The target was GAF domain-containing protein A from Dictyostelium discoideum.

Target sequence: MAEDLEISKGSKEEQYENLLPQIEGLLTGENNQIANLANVTAALKEQFNFFWVGFYLVDTENELVLAPFQGPIACTRIRKGRGVCGTAWQQEKTLIVPDVEKFPGHIACSSLSKSEIVLPLYKQGNIIGVLDVDSDKLNSFDEIDEKYLTQILKLLDN

Starting nanobody, numbered sequentially rather than by an antibody scheme: QLQLQESGPGLVKPSETLSLTCTVSGGSISSSDYTWGWIRQPPGKGLEWIGHIFGSGPPYYNPSLENRVTISVDTSKNQFSLKLSSVTAADTAVYYCARGPPYGVVNDAPDFDYRGQGTLVTVSS

In silico complex, binder last:
């Protein structure tokens, strides 16, 4: 029987600190990528109630495809260099977008998304996709999110 | 038309603080429309990203310089600044201020689309 996720309150940093070892425990001993991506998005959604949290995986040289996620229906495919996810993939950089309406070439998969953070996902040094987190409020993501989401993604690199 | 102008002392003594200011004209640094940053080019070497700042948010620094760098904004003068502490001869370079895209890039350079003419700063006794 899987353990229930312990949901914490407090500062954003305290919430990530409490969540991180629980995610590590969930991933320990499981090698299936789909299962692990699904559990990471579920844990993040349960703790933070993000408007949308999910993965996009490299499907072809020029396209990401939708992978496990939590939240409303999303774009199924995103071209390299297009939108925040496509740009984070192309640049291989973590992007923090305080206002998606100001992002050049923004793809509006949901009109309710207002701010976004996207992190590259690596496996053995190769980019294989991105983690995308959206908020329906402006300026919702900062360096604390980057710090802890990076650590969570490193747990997936096995 | 956007212009970025670096200013500050061209000579700094070792162990002291290098201090530069970028004056922006033809645009506003107080909005969330752009990031503003610093890069440098040591003699005979390539460009090195120093850091950048986005709106009123925290700065993003090159990890190799993080402990010595401060970037700040003065919206009333439409200026942003660089302070680099404890300088050595290795910090001799041409310093450029620059404008980048309207989002933060963590631990790496954004794609800067404009930069100033640059100013040589020599660290020497």
């Amino acid at each position: 029987m899987a353990e229930d996720l312990e949901i914490s309150k407090g500062s954003k940093e305290e919430q990530y600190e409490n969540l991180l070892p629980q995610i590590e425990g969930l991933l320990t001993g499981e090698n299936n990528q789909i299962a692990n991506l699904a559990n990471v998005t579920a844990a993040l959604k349960e703790q933070f109630n993000f408007f949308w949290v999910g993965f996009y995986l490299v499907d072809t040289e020029n396209e990401l495809v939708l992978a496990p996620f939590q939240g409303p229906i999303a774009c199924t495919r995103i071209r390299k260099g297009r939108g925040v996810c496509g740009t984070a993939w192309q640049q291989e950089k973590t992007l923090i977008v305080p206002d998606v309406e100001k992002f050049p070439g923004h793809i509006a998969c949901s009109s309710l998304s207002k701010s976004e953070i996207v992190l590259p996902l690596y496996k053995q040094g190769n980019i294989i996709g991105v983690l995308d987190v959206d908020s329906d409020k402006l300026n919702s993501f900062d360096e604390i999110d980057e710090k802890y989401l990076t650590q969570i993604l490193k747990l997936l690199d096995n | 038309q956007l212009q970025l102008q670096e200013s500050g002392p061209g000579l700094v003594k070792p162990s002291e603080t290098l201090s530069l200011t970028c004056t922006v004209s033809g645009g506003s640094i107080s909005s969330s429309d752009y990031t503003w940053g610093w890069i440098r080019q040591p003699p005979g070497k390539g460009l090195e990203w120093i850091g950048h700042i986005f709106g009123s948010g925290p700065p993003y620094y090159n990890p190799s310089l993080e402990n010595r760098v401060t970037i700040s904004v003065d919206t009333s003068k439409n200026q942003f600044s660089l302070k680099l502490s404890s300088v050595t001869a290795a910090d001799t370079a041409v310093y450029y201020c620059a404008r980048g895209p309207p989002y933060g890039v963590v631990n790496d350079a954004p794609d800067f689309d404009y930069r100033g003419q640059g100013t040589l700063v020599t660290v020497s006794s």

Every structure and binding effect described here was computed, not measured.

The p.Pro110Trp edit compromised predicted affinity for the target. Pro110, in the binder's CDR3, had no steady contact with the target, yet with tryptophan there the complex could not be modelled reliably. Perhaps the rigid proline helped shape the loop. The starting design remained the template, meaning the best design so far, on which each variant was built.

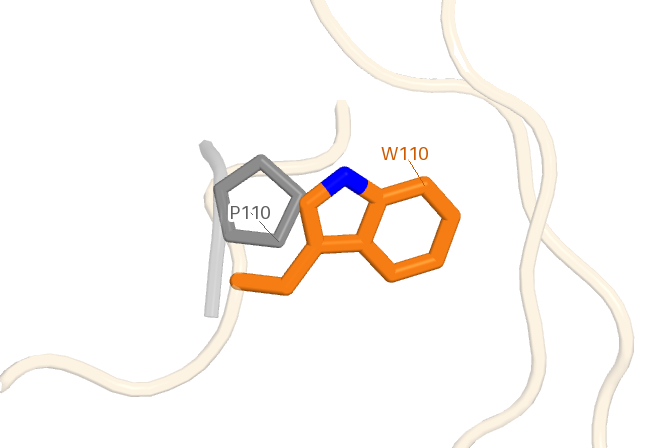
The p.Pro110Trp site, with the old binder laid onto the new pose, the old side chain gray and the new one orange; target residues, blue in close-ups, are too distant to appear. The close-ups each come from a single predicted structure, whose polar contacts are dashed; some don't hold up in repeat predictions, and the text doesn't count them.

When p.Phe54Tyr and p.Pro58Arg were introduced into the template's CDR2, predicted binding improved slightly. Tyr54 lay against target Pro98, as phenylalanine had. Pro58 had rested on target Glu143, whereas the longer, polar arginine hydrogen-bonded to Asn139 and the backbone of Phe141 in a target loop. Binder Tyr60 lost contact with target Ile96. The new bonds may have helped, but neither edit was tested alone. Both were carried forward.

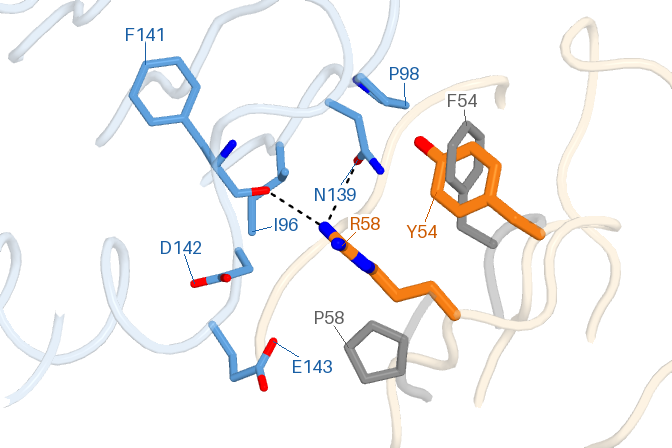
The p.Phe54Tyr and p.Pro58Arg edits beside target Pro98, Asn139, Phe141 and Glu143.

The thing to know about p.Gly104Trp with p.Asn107Thr is that the pair weakened the predicted interaction. In CDR3, Gly104 had shared a backbone hydrogen bond with Ile96 on a target strand, while Asn107 only grazed target Glu146. The variant gave no trustworthy pose. Tryptophan may have been too bulky beside the strand, though the threonine could also have been responsible. Neither edit was kept.

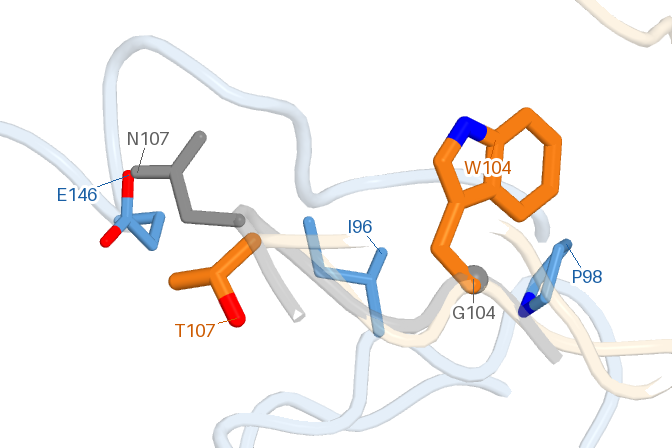
The p.Gly104Trp and p.Asn107Thr edits with target Ile96, Pro98 and Glu146.

Consider p.Tyr54Trp with p.Pro102Ala, which together left predicted binding about the same. The larger ring at binder position 54 still sat on target Pro98. In CDR3, Ala102 kept proline's contact with target Lys102 but not with target Pro104, and binder Arg58 picked up contact with target Asp142. Small gains and losses may have cancelled. The template stood.

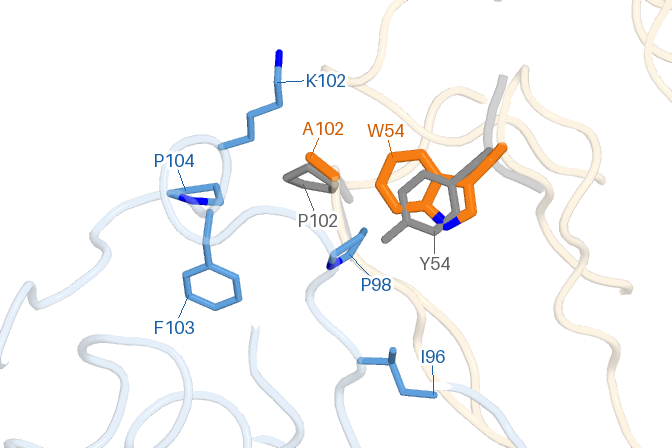
The p.Tyr54Trp and p.Pro102Ala edits near target Pro98, Lys102 and Pro104.

The verdict on p.Pro102Tyr was reduced binding in the prediction. The binder's compact proline had fitted against Lys102 and Pro104 in a target loop, and with tyrosine the binder's placement became uncertain. A large ring may not have fitted, or CDR3 may have missed proline's stiffness. Proline stayed.

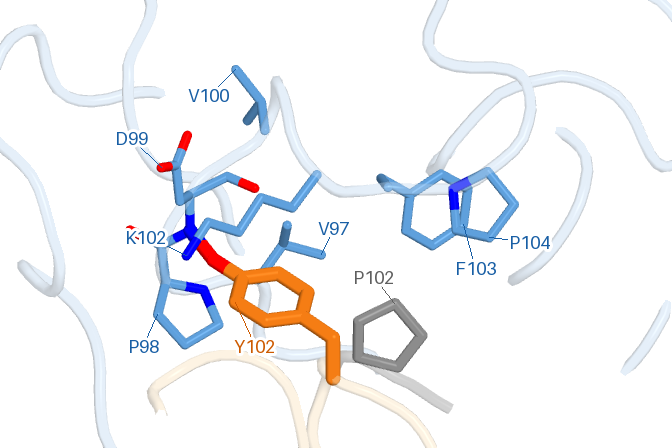
The p.Pro102Tyr edit with target residues including Pro98, Lys102 and Pro104.

Upon p.Tyr54Ile, the complex was predicted to form more readily. Isoleucine preserved the contact with target Pro98, so an aromatic ring was not essential for it. Elsewhere, binder Asp33 settled against target Lys102, binder Tyr60 regained target Ile96, and binder Asp108 formed a salt bridge with target Lys93. A fully nonpolar side chain plausibly suited the proline ring, though the benefit could have come through these other shifts. This variant became the template.

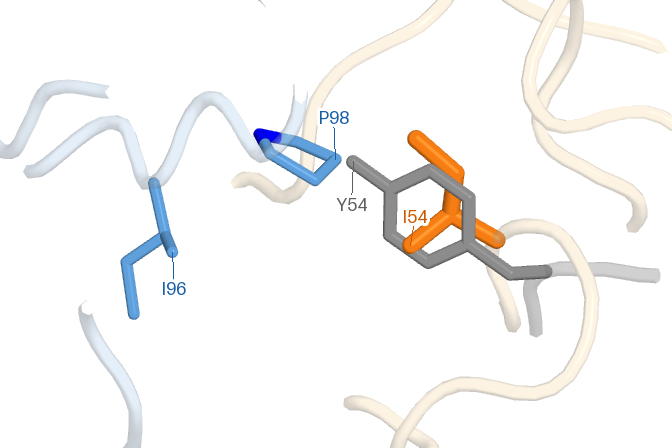
The p.Tyr54Ile edit beside target Ile96 and Pro98.

The p.Val105Thr edit lowered predicted affinity. In CDR3, Val105 had touched target Lys93 and Leu95, but threonine, similar in shape with a hydroxyl replacing a methyl, held only Lys93. The backbone hydrogen bond from binder Val106 to target Thr94 was among the other losses. New polar contacts from CDR2 to target Asp142 and Glu143 did not compensate, suggesting that Leu95 needed a nonpolar partner. The edit was dropped.

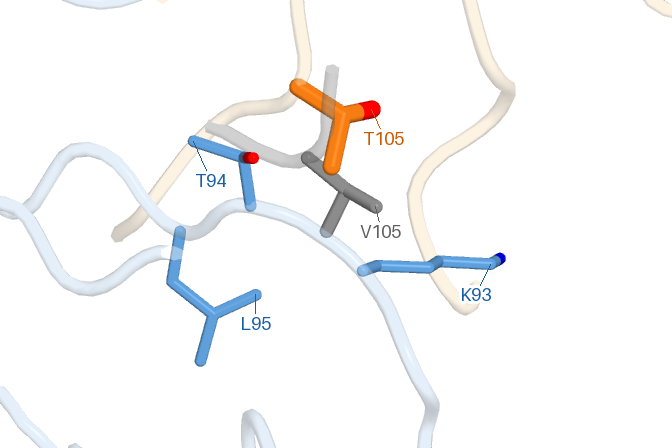
The p.Val105Thr edit with target Lys93, Thr94 and Leu95.

When p.Val105Ile and p.Val106Ser were introduced into the template, predicted binding was greatly weakened, and no dependable pose emerged. Besides its backbone bond, binder Val106 had nestled among target Thr94, Ile96 and Glu146. Small, polar serine would probably fill that space poorly, but its effect could not be separated from the added bulk at position 105. Both valines stayed.

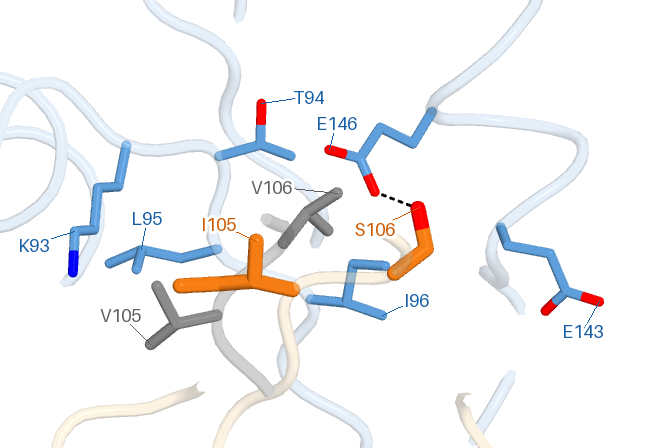
The p.Val105Ile and p.Val106Ser edits near target Lys93 through Ile96 and Glu146.

The thing to know about p.Gly104Ile is that it strengthened the modelled interaction. The backbone bond to target Ile96 survived, so this binder position did not require glycine. Binder Tyr60 gained packing against target Glu143 and a hydrogen bond to its backbone, and binder Tyr103 reached target Pro104, while binder Ala109 lost its bond to target Lys93. Isoleucine added no packing of its own; being beta-branched, it may have steadied the extended backbone that paired with the target strand. The edit joined the template.

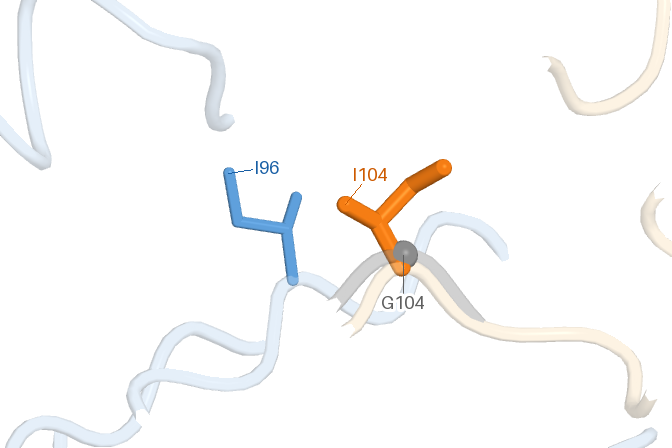
The p.Gly104Ile edit next to target Ile96.

Consider p.Ile54Tyr, which left computed binding essentially alone. Either side chain covered target Pro98, although binder Pro102 slipped off target Pro104. Isoleucine's earlier advantage over tyrosine thus seemed to depend on the surrounding sequence. The template kept Ile54.

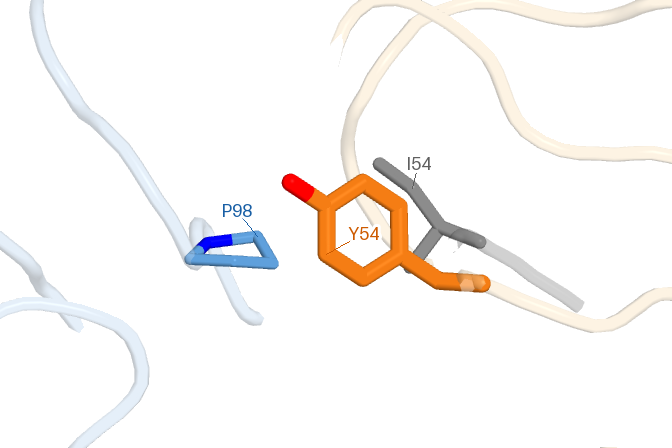
The p.Ile54Tyr edit against target Pro98.

The verdict on p.Pro102Ala with p.Val106Pro was reduced predicted binding. Binder Pro106 still lay among target Thr94, Ile96 and Glu146, but the backbone bond to Thr94 vanished, consistent with proline having no amide hydrogen to donate. Binder Ala102 only skimmed the target, and binder Ser32 lost its hydrogen bond to target Lys102. Since Ala102 had been tolerated in an earlier pair, Pro106 was the likelier cause, though it was not isolated. The template did not change.

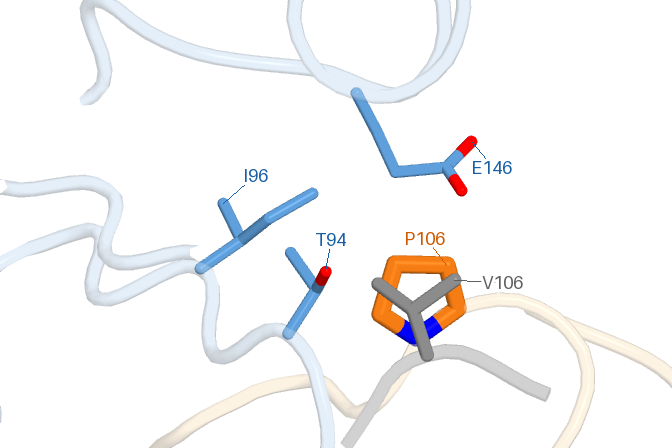
The p.Val106Pro edit among target Thr94, Ile96 and Glu146.

Upon p.Tyr103Thr and p.Val105Gln, the complex was predicted to form far less readily. In CDR3, Tyr103 had spanned a hydrophobic patch of target Leu95, Val97, Phe103 and Pro104, of which threonine reached only Phe103. Binder Gln105 made just glancing contact with target Lys93 through Leu95. Together, the polar replacements probably left much of the patch uncovered. Both were discarded.

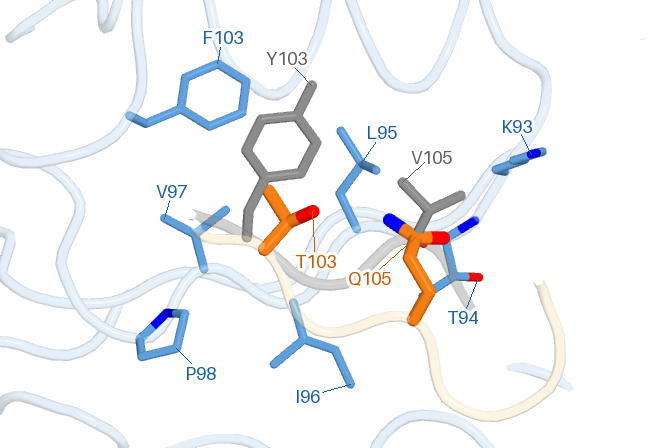
The p.Tyr103Thr and p.Val105Gln edits with target Lys93, Leu95, Val97 and Phe103.

The p.Tyr103Trp edit spared predicted affinity. Tryptophan gave up target Leu95 but still covered Val97, Phe103 and Pro104. Among other shifts, binder Ile104 leaned onto target Ile96 and binder Arg58 formed a salt bridge with target Asp142, while binder Tyr60 left target Glu143. The bigger ring looked like an even trade, and Tyr103 stayed.

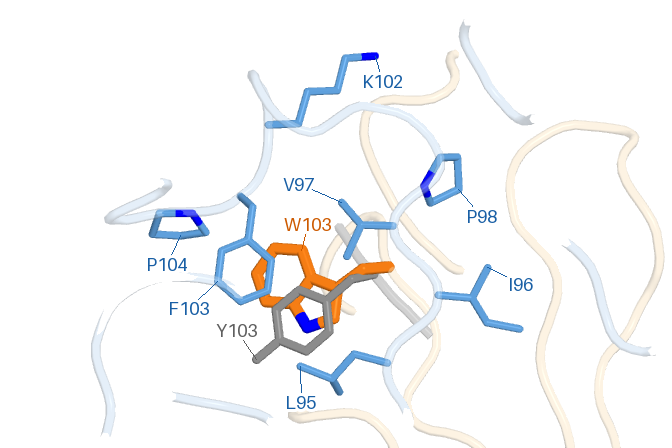
The p.Tyr103Trp edit near target Leu95, Val97, Phe103 and Pro104.

When p.Ile54Tyr and p.Tyr103Val were introduced into the template, predicted binding was essentially unchanged. Binder Tyr54 again met target Pro98. Binder Val103 retained only target Leu95 and Phe103, but its neighbours Pro101 and Ile104 gained contact with target Pro104 and Ile96, respectively. A smaller nonpolar residue apparently sufficed here, with Val105 still in place. Neither edit was adopted.

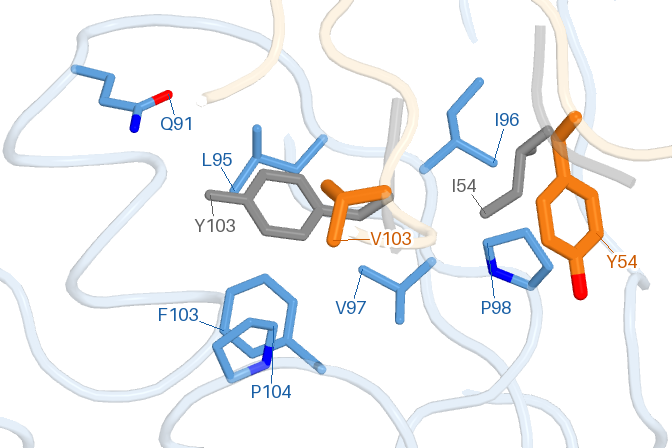
The p.Ile54Tyr and p.Tyr103Val edits with target Leu95, Pro98 and Phe103.

The thing to know about p.Pro102Gly with p.Val105Ile is that the pair weakened the computed interaction. Binder Ile105 kept valine's contacts with target Lys93 and Leu95, but Gly102 let go of target Lys102 and Pro104 and merely brushed Pro98. Binder Asp108 lost its salt bridge to target Lys93, and binder Asp33 came near the like-charged target Asp99. Flexible glycine may have loosened CDR3, although a cost from isoleucine could not be excluded. The template stood.

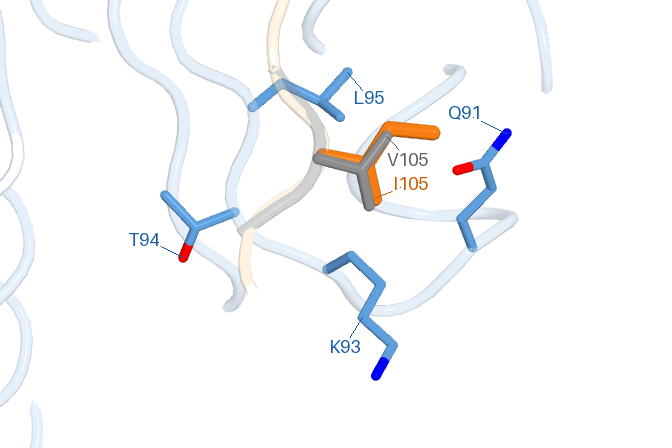
The p.Val105Ile edit beside target Gln91, Lys93, Thr94 and Leu95.

Consider p.Ile54Phe, which improved predicted binding. Phenylalanine rested on target Pro98, while binder Arg58 exchanged a salt bridge with target Glu143 for hydrogen bonds to target Asn139 and the Phe141 backbone. Binder Asp33 and Tyr60 lost packing on target Lys102 and Ile96, respectively. Aromatic faces often pair well with proline, but every residue tried here touched Pro98, so that contact did not explain phenylalanine's edge. The edit was kept.

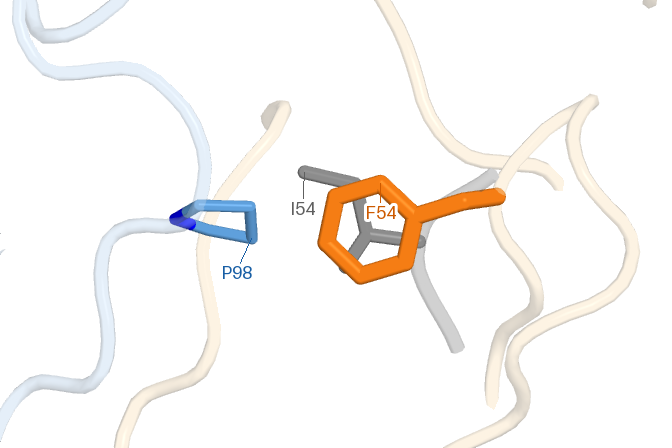
The p.Ile54Phe edit against target Pro98.

That variant was the best overall, with predicted binding far better than the start. Position 54 had returned to phenylalanine, leaving p.Pro58Arg and p.Gly104Ile as the net edits.

Final sequence: QLQLQESGPGLVKPSETLSLTCTVSGGSISSSDYTWGWIRQPPGKGLEWIGHIFGSGRPYYNPSLENRVTISVDTSKNQFSLKLSSVTAADTAVYYCARGPPYIVVNDAPDFDYRGQGTLVTVSS

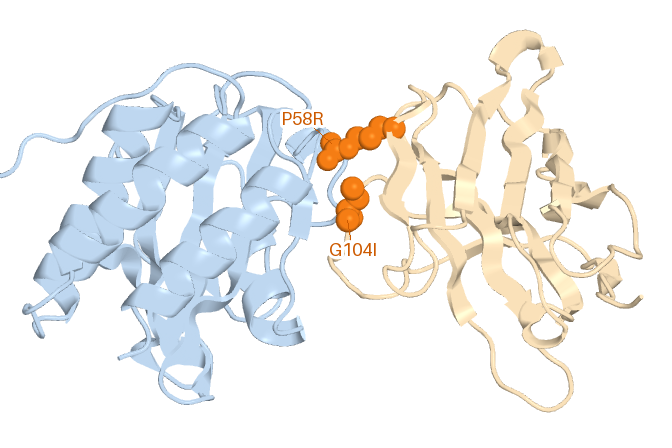
The whole final complex, with the target pale blue, the binder pale orange and the side chains changed by p.Pro58Arg and p.Gly104Ile as orange spheres.

Overall, the predictions favored a CDR3 whose backbone paired with target Ile96 and Thr94 through binder positions 104 and 106, with nonpolar, beta-branched side chains along that stretch: Ile104, Val105 and Val106. They also favored binder Pro102 against target Lys102, and a hydrophobic surface at binder position 103 for the patch around target Phe103, where tyrosine, tryptophan and valine all served. In CDR2, the preferred combination was Phe54 on target Pro98 and Arg58 donating hydrogen bonds to target Asn139 and Phe141. Binder Asp33, in CDR1, made a salt bridge with target Lys102 but was never varied.

The predictions disfavored tyrosine at binder position 102, threonine at 105 and tryptophan at 110. On the less certain evidence of paired edits, they also argued against glycine at 102, tryptophan at 104, polar replacements at both 103 and 105, and serine or proline at 106.